# Designing a minibinder for a BFN domain-containing protein from Trueperaceae

Target sequence: MIAASLEDIAVAGDGNQFLALLKTDAGSILPIFIDAFQAISISAGRSGDDPGRPMTHDLILSMIELFGAKIDRIEITDIVEGVYFAMLVIERQGVNFEIDARPSDALAVAVRSQAPILIAEHVVEQNALVDDYGGNAFEA

Starting binder: PIRILSKYELYLMALEELEKGLEKYENGIYDEYALQYIQNPDYIPFLKRMVEKYKKEYEEEQKAKQ

Structure prediction before any mutation:
């Protein structure tokens, strides 16, 4: 597993597809497609902006906390036919529980809980972009 | 090509998508965004507040590029 952080939210193509950009400790970028509502939740959770009512991901964390658990980490575990798979790892009383999750939901939870983000090595090796000024680097 | 979004741009683009969804709903066209508007009426006021909150920072960044 390779450690990563949420670097930025971006758009691809003609500006109608949102991406979450994950930066690995090696400096490469893994882009993950998300929709507008997922982008809103991730951005608001990261910044602490208050929507006035709990979003779904706020509710999820409240429920986990109510039952005496916490988010240990999230993992981006695989990609199959262009679909990324993620796992939410929850800890309760020293025991870890693994829950299948969409990457967008896992990220929204991670930014709120400041949980570590890990990516499987084969996912990074096969799918991450090199952050290279003057090459395929992201345009501002 | 991939373009990094400021918070202002993200919230403005999301607001525009939801407003397009509202227009479609009012015209009898029901897509994911139109249906989510009627289930989540607080999103548009929230996005408007966020657009205003981050507007000045964005404008300063744009002036620095000129």
């Amino acid at each position: 597993m390779i450690a990563a952080s949420l670097e930025d939210i971006a758009v691809a193509g003609d500006g109608n597809q949102f991406l979450a950009l994950l930066k690995t400790d090696a400096g490469s970028i893994l882009p993950i497609f998300i929709d507008a509502f997922q982008a809103i939740s991730i951005s608001a959770g990261r910044s602490g902006d208050d929507p006035g009512r709990p979003m779904t991901h706020d509710l999820i964390l409240s429920m986990i906390e109510l039952f005496g658990a916490k988010i240990d980490r999230i993992e981006i575990t695989d990609i199959v036919e262009g679909v990324y798979f993620a796992m939410l790892v929850i800890e309760r009383q020293g025991v870890n529980f693994e829950i299948d999750a969409r990457p967008s939901d896992a990220l929204a939870v991670a930014v709120r809980s400041q949980a570590p983000i890990l990516i499987a090595e084969h996912v990074v090796e096969q799918n991450a972009l090199v952050d290279d000024y003057g090459g395929n680097a992201f345009e501002a | 090509p991939i373009r990094i979004l400021s918070k202002y741009e993200l919230y403005l683009m999301a607001l525009e998508e939801l407003e397009k969804g509202l227009e479609k709903y009012e015209n009898g066209i029901y897509d994911e965004y139109a249906l989510q508007y009627i289930q989540n009426p607080d999103y548009i006021p929230f996005l408007k507040r966020m657009v205003e909150k981050y507007k000045k920072e964005y404008e300063e960044e744009q002036k620095a590029k000129q």

All structures and outcomes here are computed predictions of the interface, not measurements.

## The N-terminus and the second helix

Problem. In trial 1, is the binder substitution P1S predicted to be good or bad for binding?

Solution. Bad, by a large margin. P1, in the binder's opening loop, makes a backbone hydrogen bond with target G13. The serine variant cannot be placed on the target with confidence, so its contacts offer no explanation and the cause remains uncertain.

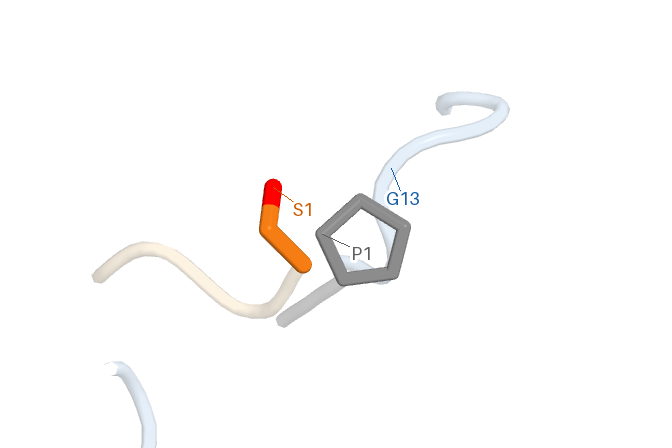
P1S near target G13, with the old side chain gray, the new one orange and target residues blue. Dashes in these pictures mark polar contacts in a single prediction; the discussion ignores those that don't recur across predictions.

Problem. For trial 2, describe the predicted binding consequence of I44S.

Solution. Improvement. Neither residue holds a steady target contact from this second-helix position, so the effect is probably indirect. Binder Y11 trades hydrogen bonds with target S43 and A44 for one with D49. Binder L10 takes up contact with target I40 as binder Y43 loses it, and binder K7 reaches target S47. This variant becomes the current lead.

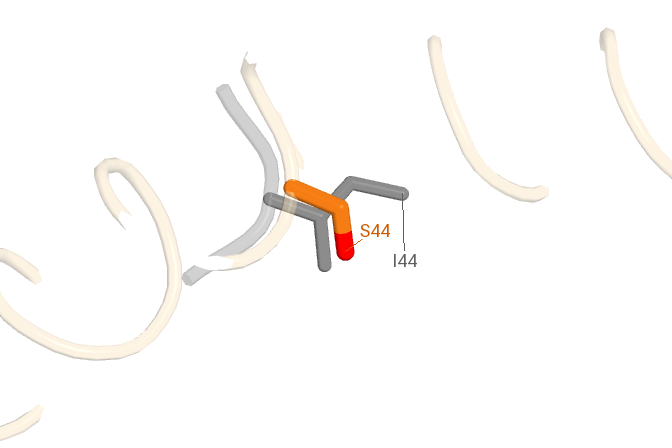
I44S, with no target residue close enough to draw.

Problem. Trial 3 applies P1S to the current lead. Is predicted binding increased, decreased or unchanged?

Solution. Essentially unchanged. Serine keeps the bond to target G13, which uses the backbone and needs no particular side chain. The failure in trial 1 therefore seems not to be a general objection to serine. The lead retains P1.

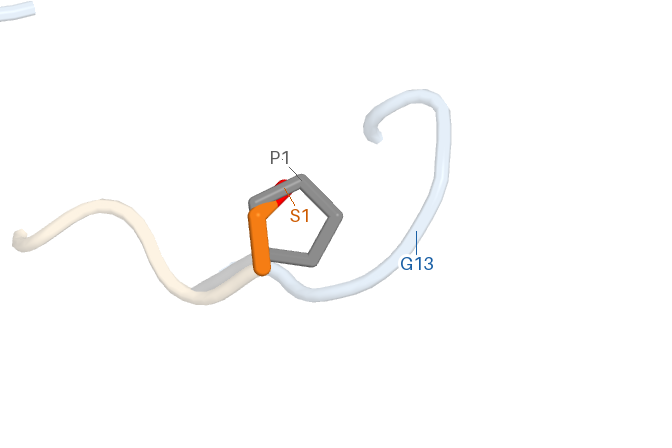
P1S beside target G13.

## The first helix and the strand before it

Problem. In trial 4, is A14P expected to outperform the current lead at binding?

Solution. No, it underperforms. Proline rests against target I40 as alanine does, but it cannot donate the backbone hydrogen bond that a helix needs. Distortion of the first helix could explain why binder L10 slips from target F18 and A39 toward S43, and why binder K7 leaves target S47. A14 stays.

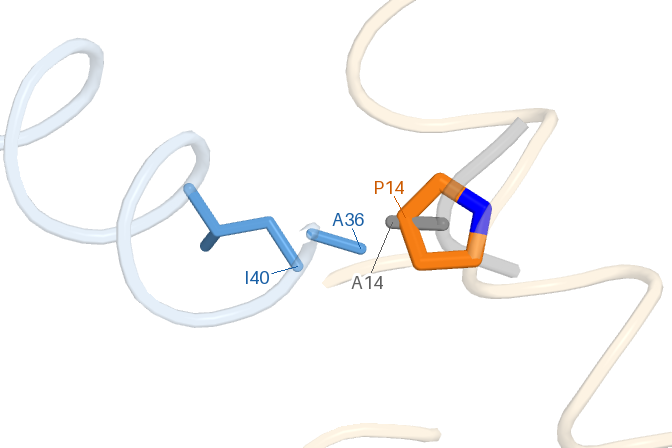
A14P with target A36 and I40.

Problem. Is L5M/Y54L, in trial 5, expected to keep, gain or lose binding?

Solution. It is likely to lose a great deal. L5, in the loop after the binder's strand, nestles against target I9, A10, V11 and F18. Methionine keeps the backbone bond to I9 but no longer packs against it. In the second helix, leucine lacks the hydroxyl of Y54 and loses both the hydrogen bond and the packing with target D49.

Binder L10, Y11 and L47 also shed nonpolar contacts, and new polar links from binder K7 to target S47 and D49 apparently do not compensate. The blame cannot be divided between the substitutions, and neither is kept.

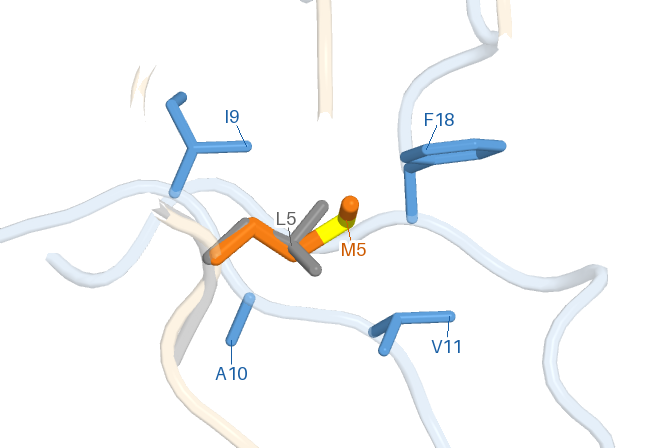
L5M among target I9, A10, V11 and F18.

Problem. Trial 6 introduces R3K/P41K. Is the pair predicted to be good or bad for binding?

Solution. Good. In the strand, K3 keeps the positive charge and the backbone bond to target V11, though not arginine's packing against it. Position 41, in the second helix, has no steady target contact before or after. Binder A14 gains contact with target F37, while binder K7 loses target S47. Removing a proline may let the helix settle, but neither substitution can be credited alone. Both enter the current lead.

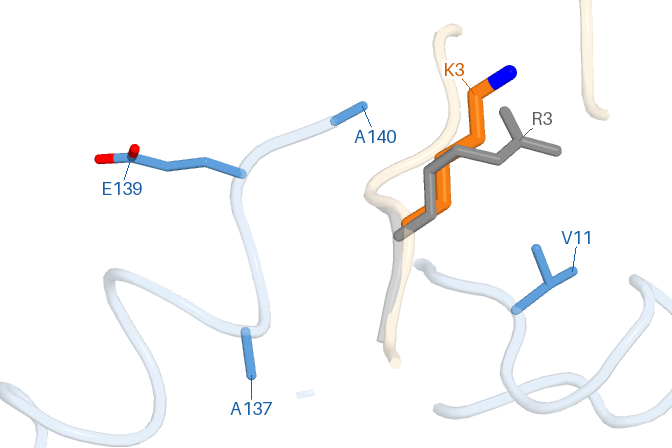
R3K near target V11, A137, E139 and A140.

Problem. For trial 7, what verdict describes the predicted binding consequence of A14N?

Solution. Decline. Binder A14 lies against target F37 and I40, whereas asparagine touches only I40. Binder L18 and Q36 lose F37 too. A larger, polar side chain probably holds the binder away from this aromatic ring. The lead is unchanged.

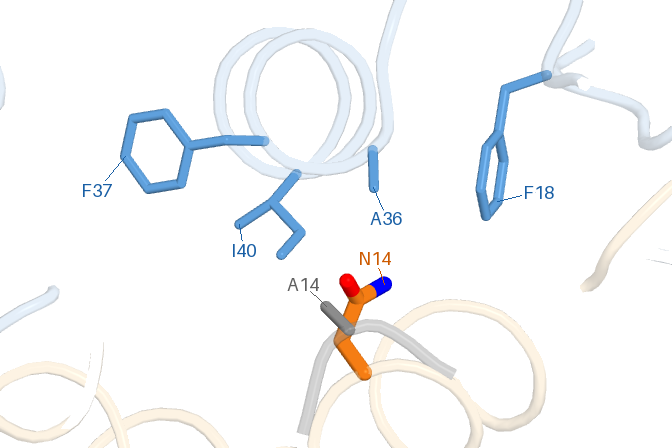
A14N with target F18, A36, F37 and I40.

Problem. Classify the predicted effect of P1V on binding in trial 8 as increased, decreased or unchanged.

Solution. Decreased. In the current lead, P1 only grazes target V11, A12 and G13. Valine makes the backbone bond to G13 and leans on target E139, so the contacts do not account for the decline. P1 is retained.

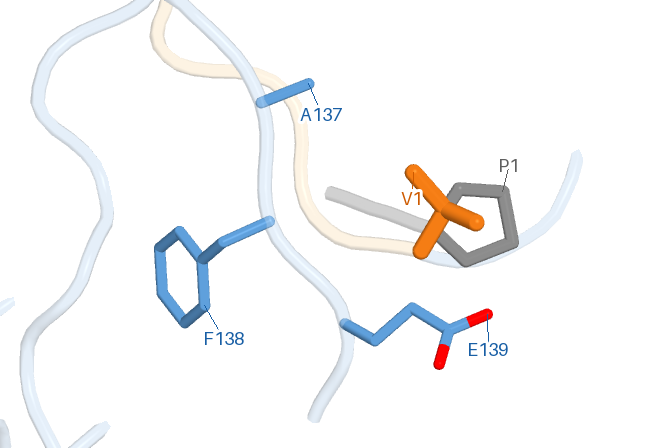
P1V near target A137, F138 and E139.

## The nonpolar surface around target F18 and F37

Problem. Is L18A, in trial 9, predicted to bind better than the current lead?

Solution. No, it underperforms. From the first helix, L18 covers target F37, which alanine is too short to reach steadily. Binder A14 also loses that ring. Binder P1 regains its bond to target G13, but burying F37 appears to matter more. L18 stays.

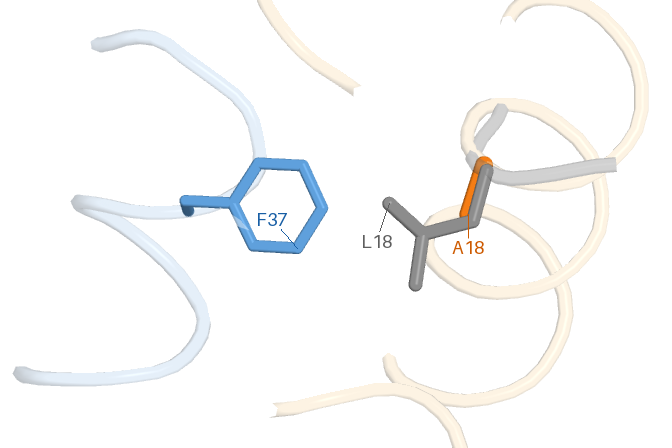
L18A beside target F37.

Problem. Should L10I, in trial 10, be expected to keep, gain or lose binding?

Solution. It is likely to lose binding. L10, in the first helix, fits among target I9, F18, A39 and I40. Isoleucine keeps I9 and A39 but exchanges F18 and I40 for the polar S43. The two side chains are the same size, so branching closer to the backbone probably spoils the fit. The lead keeps leucine.

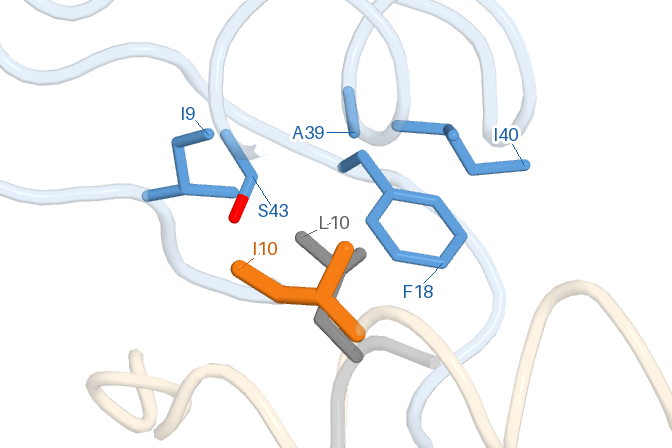
L10I among target I9, F18, A39, I40 and S43.

Problem. In trial 11, is L5R predicted to be good or bad for binding?

Solution. Very bad. Arginine preserves the backbone bond to target I9, but of leucine's packing partners it keeps only V11. Binder L10 also comes away from target A39 and I40. New backbone bonds from binder P1 to target G13, and from binder I2 and I4 to target E139, do not rescue it. A long, charged side chain seems poorly suited to this nonpolar patch, and L5 remains.

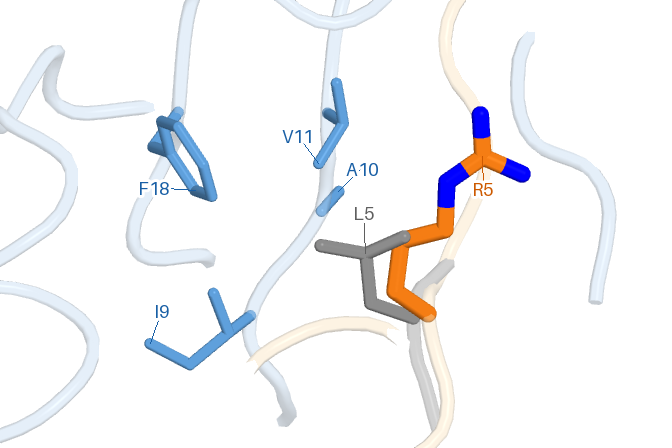
L5R with target I9, A10, V11 and F18.

## The target's D49 loop

Problem. For trial 12, give the predicted binding consequence of F46L/K53R.

Solution. Decline, and a large one. Both positions lie in the second helix. F46 spreads across target D49, D50, P51 and M55, while leucine reaches only P51. R53 preserves the salt bridge that K53 makes with target D49, and binder R49 adds a hydrogen bond to the backbone of target P51. The lost ring is the more obvious suspect, though this trial cannot separate the substitutions. Neither is kept.

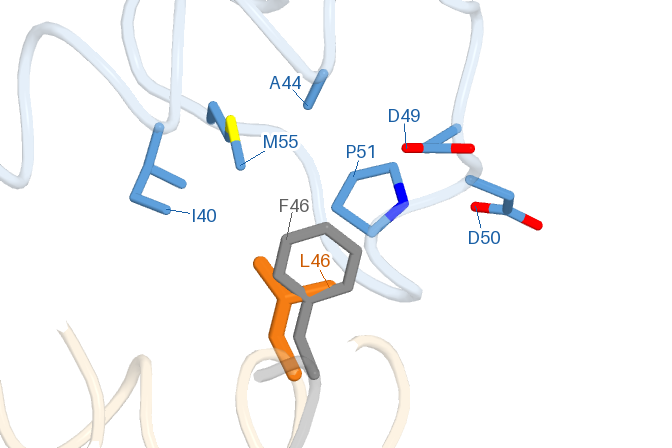
F46L with target I40, A44, D49, D50, P51 and M55.

Problem. Trial 13 makes F46M. Is predicted binding increased, decreased or unchanged?

Solution. Decreased. Like leucine, methionine keeps only target P51. With binder K53 untouched, this trial shows that replacing F46 is costly by itself. Being nonpolar seems insufficient here, and a broad, flat ring probably covers the loop better. F46 stays.

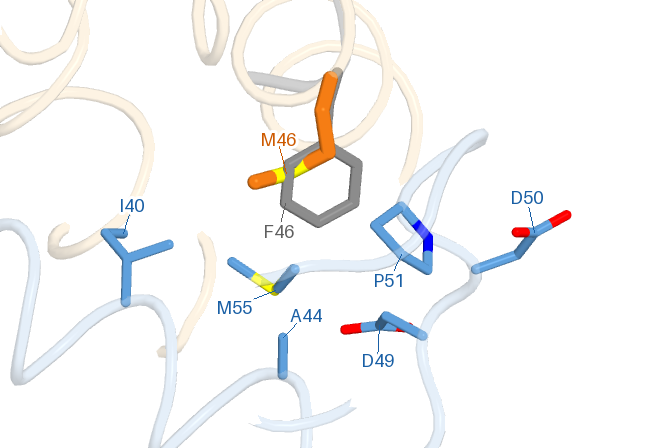
F46M near target I40, A44, D49, D50, P51 and M55.

## The helical face and the edges of the interface

Problem. In trial 14, is A14E expected to outperform the current lead at binding?

Solution. No, it underperforms. Glutamate keeps target I40 but loses F37, as do binder L18 and Q36, repeating the pattern seen with asparagine. Binder L10 also leaves target I9, although binder Y11 recovers its hydrogen bonds to target S43 and A44. This tight, nonpolar site appears to need a small side chain that suits a helix, and alanine is retained.

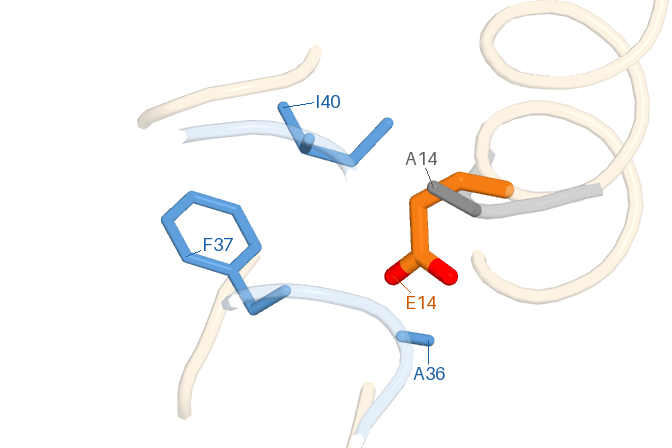
A14E with target A36, F37 and I40.

Problem. Is K3L, in trial 15, expected to keep, gain or lose binding?

Solution. It is likely to lose binding. Both residues make the strand's backbone bond to target V11, so the contacts give no reason. Lysine's charge may suit the neighbourhood of acidic target E139, but that is conjecture. K3 stays.

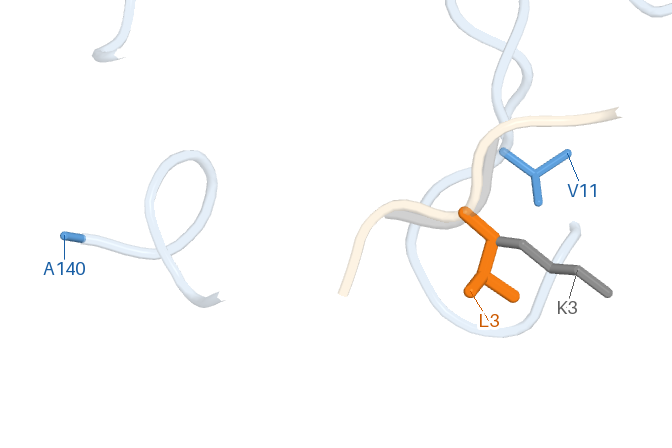
K3L near target V11 and A140.

Problem. Trial 16 makes Y43Q. Is it predicted to be good or bad for binding?

Solution. Good. Y43, in the second helix, presses against target F37 and M55, whereas glutamine only brushes them. Lighter contact does not itself explain a gain, though the bulky ring may have been an awkward fit. This variant becomes the current lead.

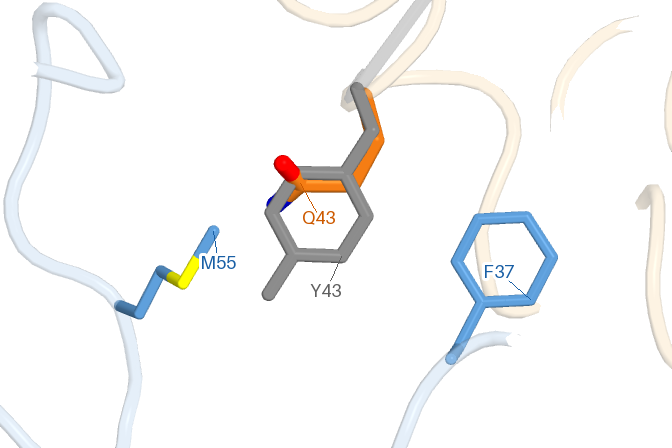
Y43Q beside target F37 and M55.

Problem. For trial 17, sum up the predicted binding consequence of I38L.

Solution. None. Neither side chain makes steady contact with the target from this second-helix position, so a similar result fits such a conservative exchange. The lead keeps I38.

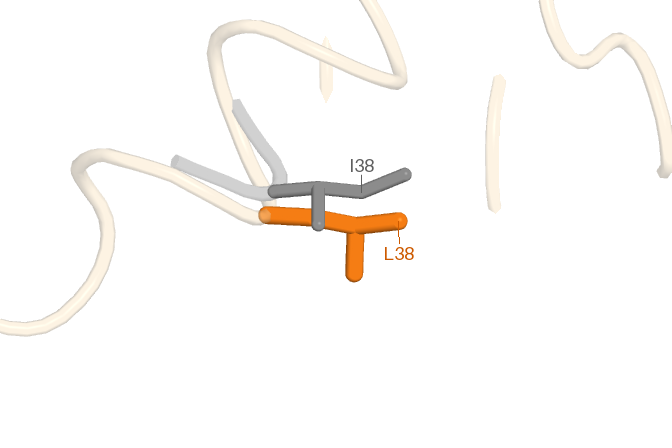
I38L, with no target residue near enough to show.

Problem. Trial 18 applies P1S to the current lead. Is predicted binding increased, decreased or unchanged?

Solution. About unchanged. Serine makes the backbone bond to target G13, which proline merely skims, and binder K3 gains contact with target E139. As in trial 3, serine is tolerated without a clear benefit, and P1 remains.

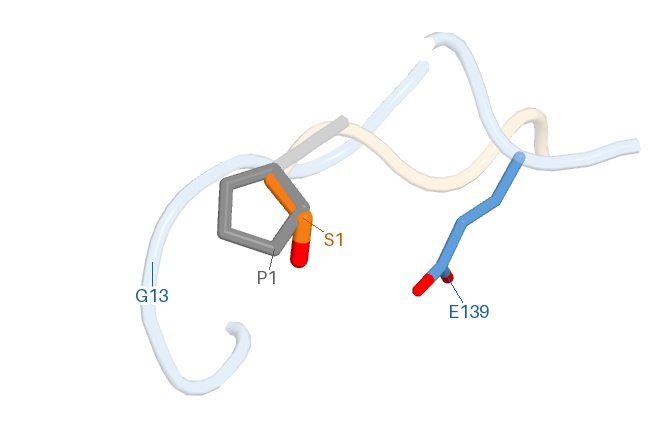
P1S with target G13 and E139.

## What this target wants

The best design is the lead from trial 16, carrying R3K/P41K/Y43Q/I44S. It is predicted to bind far better than the starting design, with a confidently modelled interface.

Final binder: PIKILSKYELYLMALEELEKGLEKYENGIYDEYALQYIQNKDQSPFLKRMVEKYKKEYEEEQKAKQ

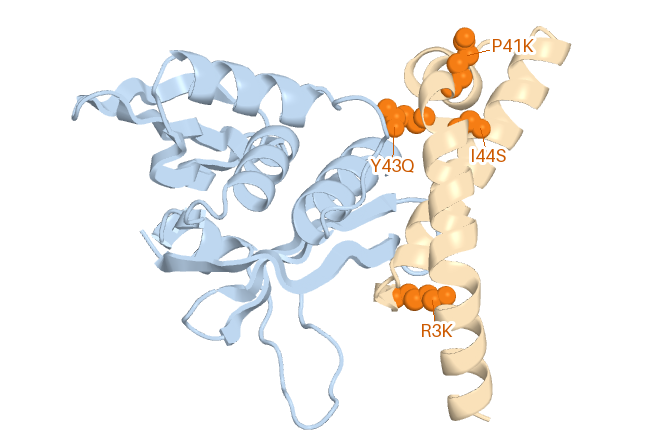
The whole final complex, with the target pale blue, the binder pale orange and side chains that differ from the start as orange spheres.

The predictions favor a binder whose positions 3 and 5 pair through the backbone with target V11 and I9. Lysine does better than leucine at position 3. Leucines at 5 and 10 fill the nonpolar surface around target I9 and F18, while a small alanine at 14 lets the first helix lie close to target F37 and I40, with binder L18 covering F37.

At the target's D49 loop, the predictions favor an aromatic ring at binder position 46. Binder Y11 and Y54 hydrogen-bond to target D49 and binder K53 forms a salt bridge with it, though none is tested alone. The gains come with polar residues at binder positions 41, 43 and 44, which make little or no target contact, and the change at 41 is tested only together with R3K.

The predictions argue against charge at binder position 5, isoleucine at 10, proline or larger polar residues at 14, a short side chain at 18 and loss of the ring at 46. Extra hydrogen bonds at the N-terminus do not appear to repay lost nonpolar packing.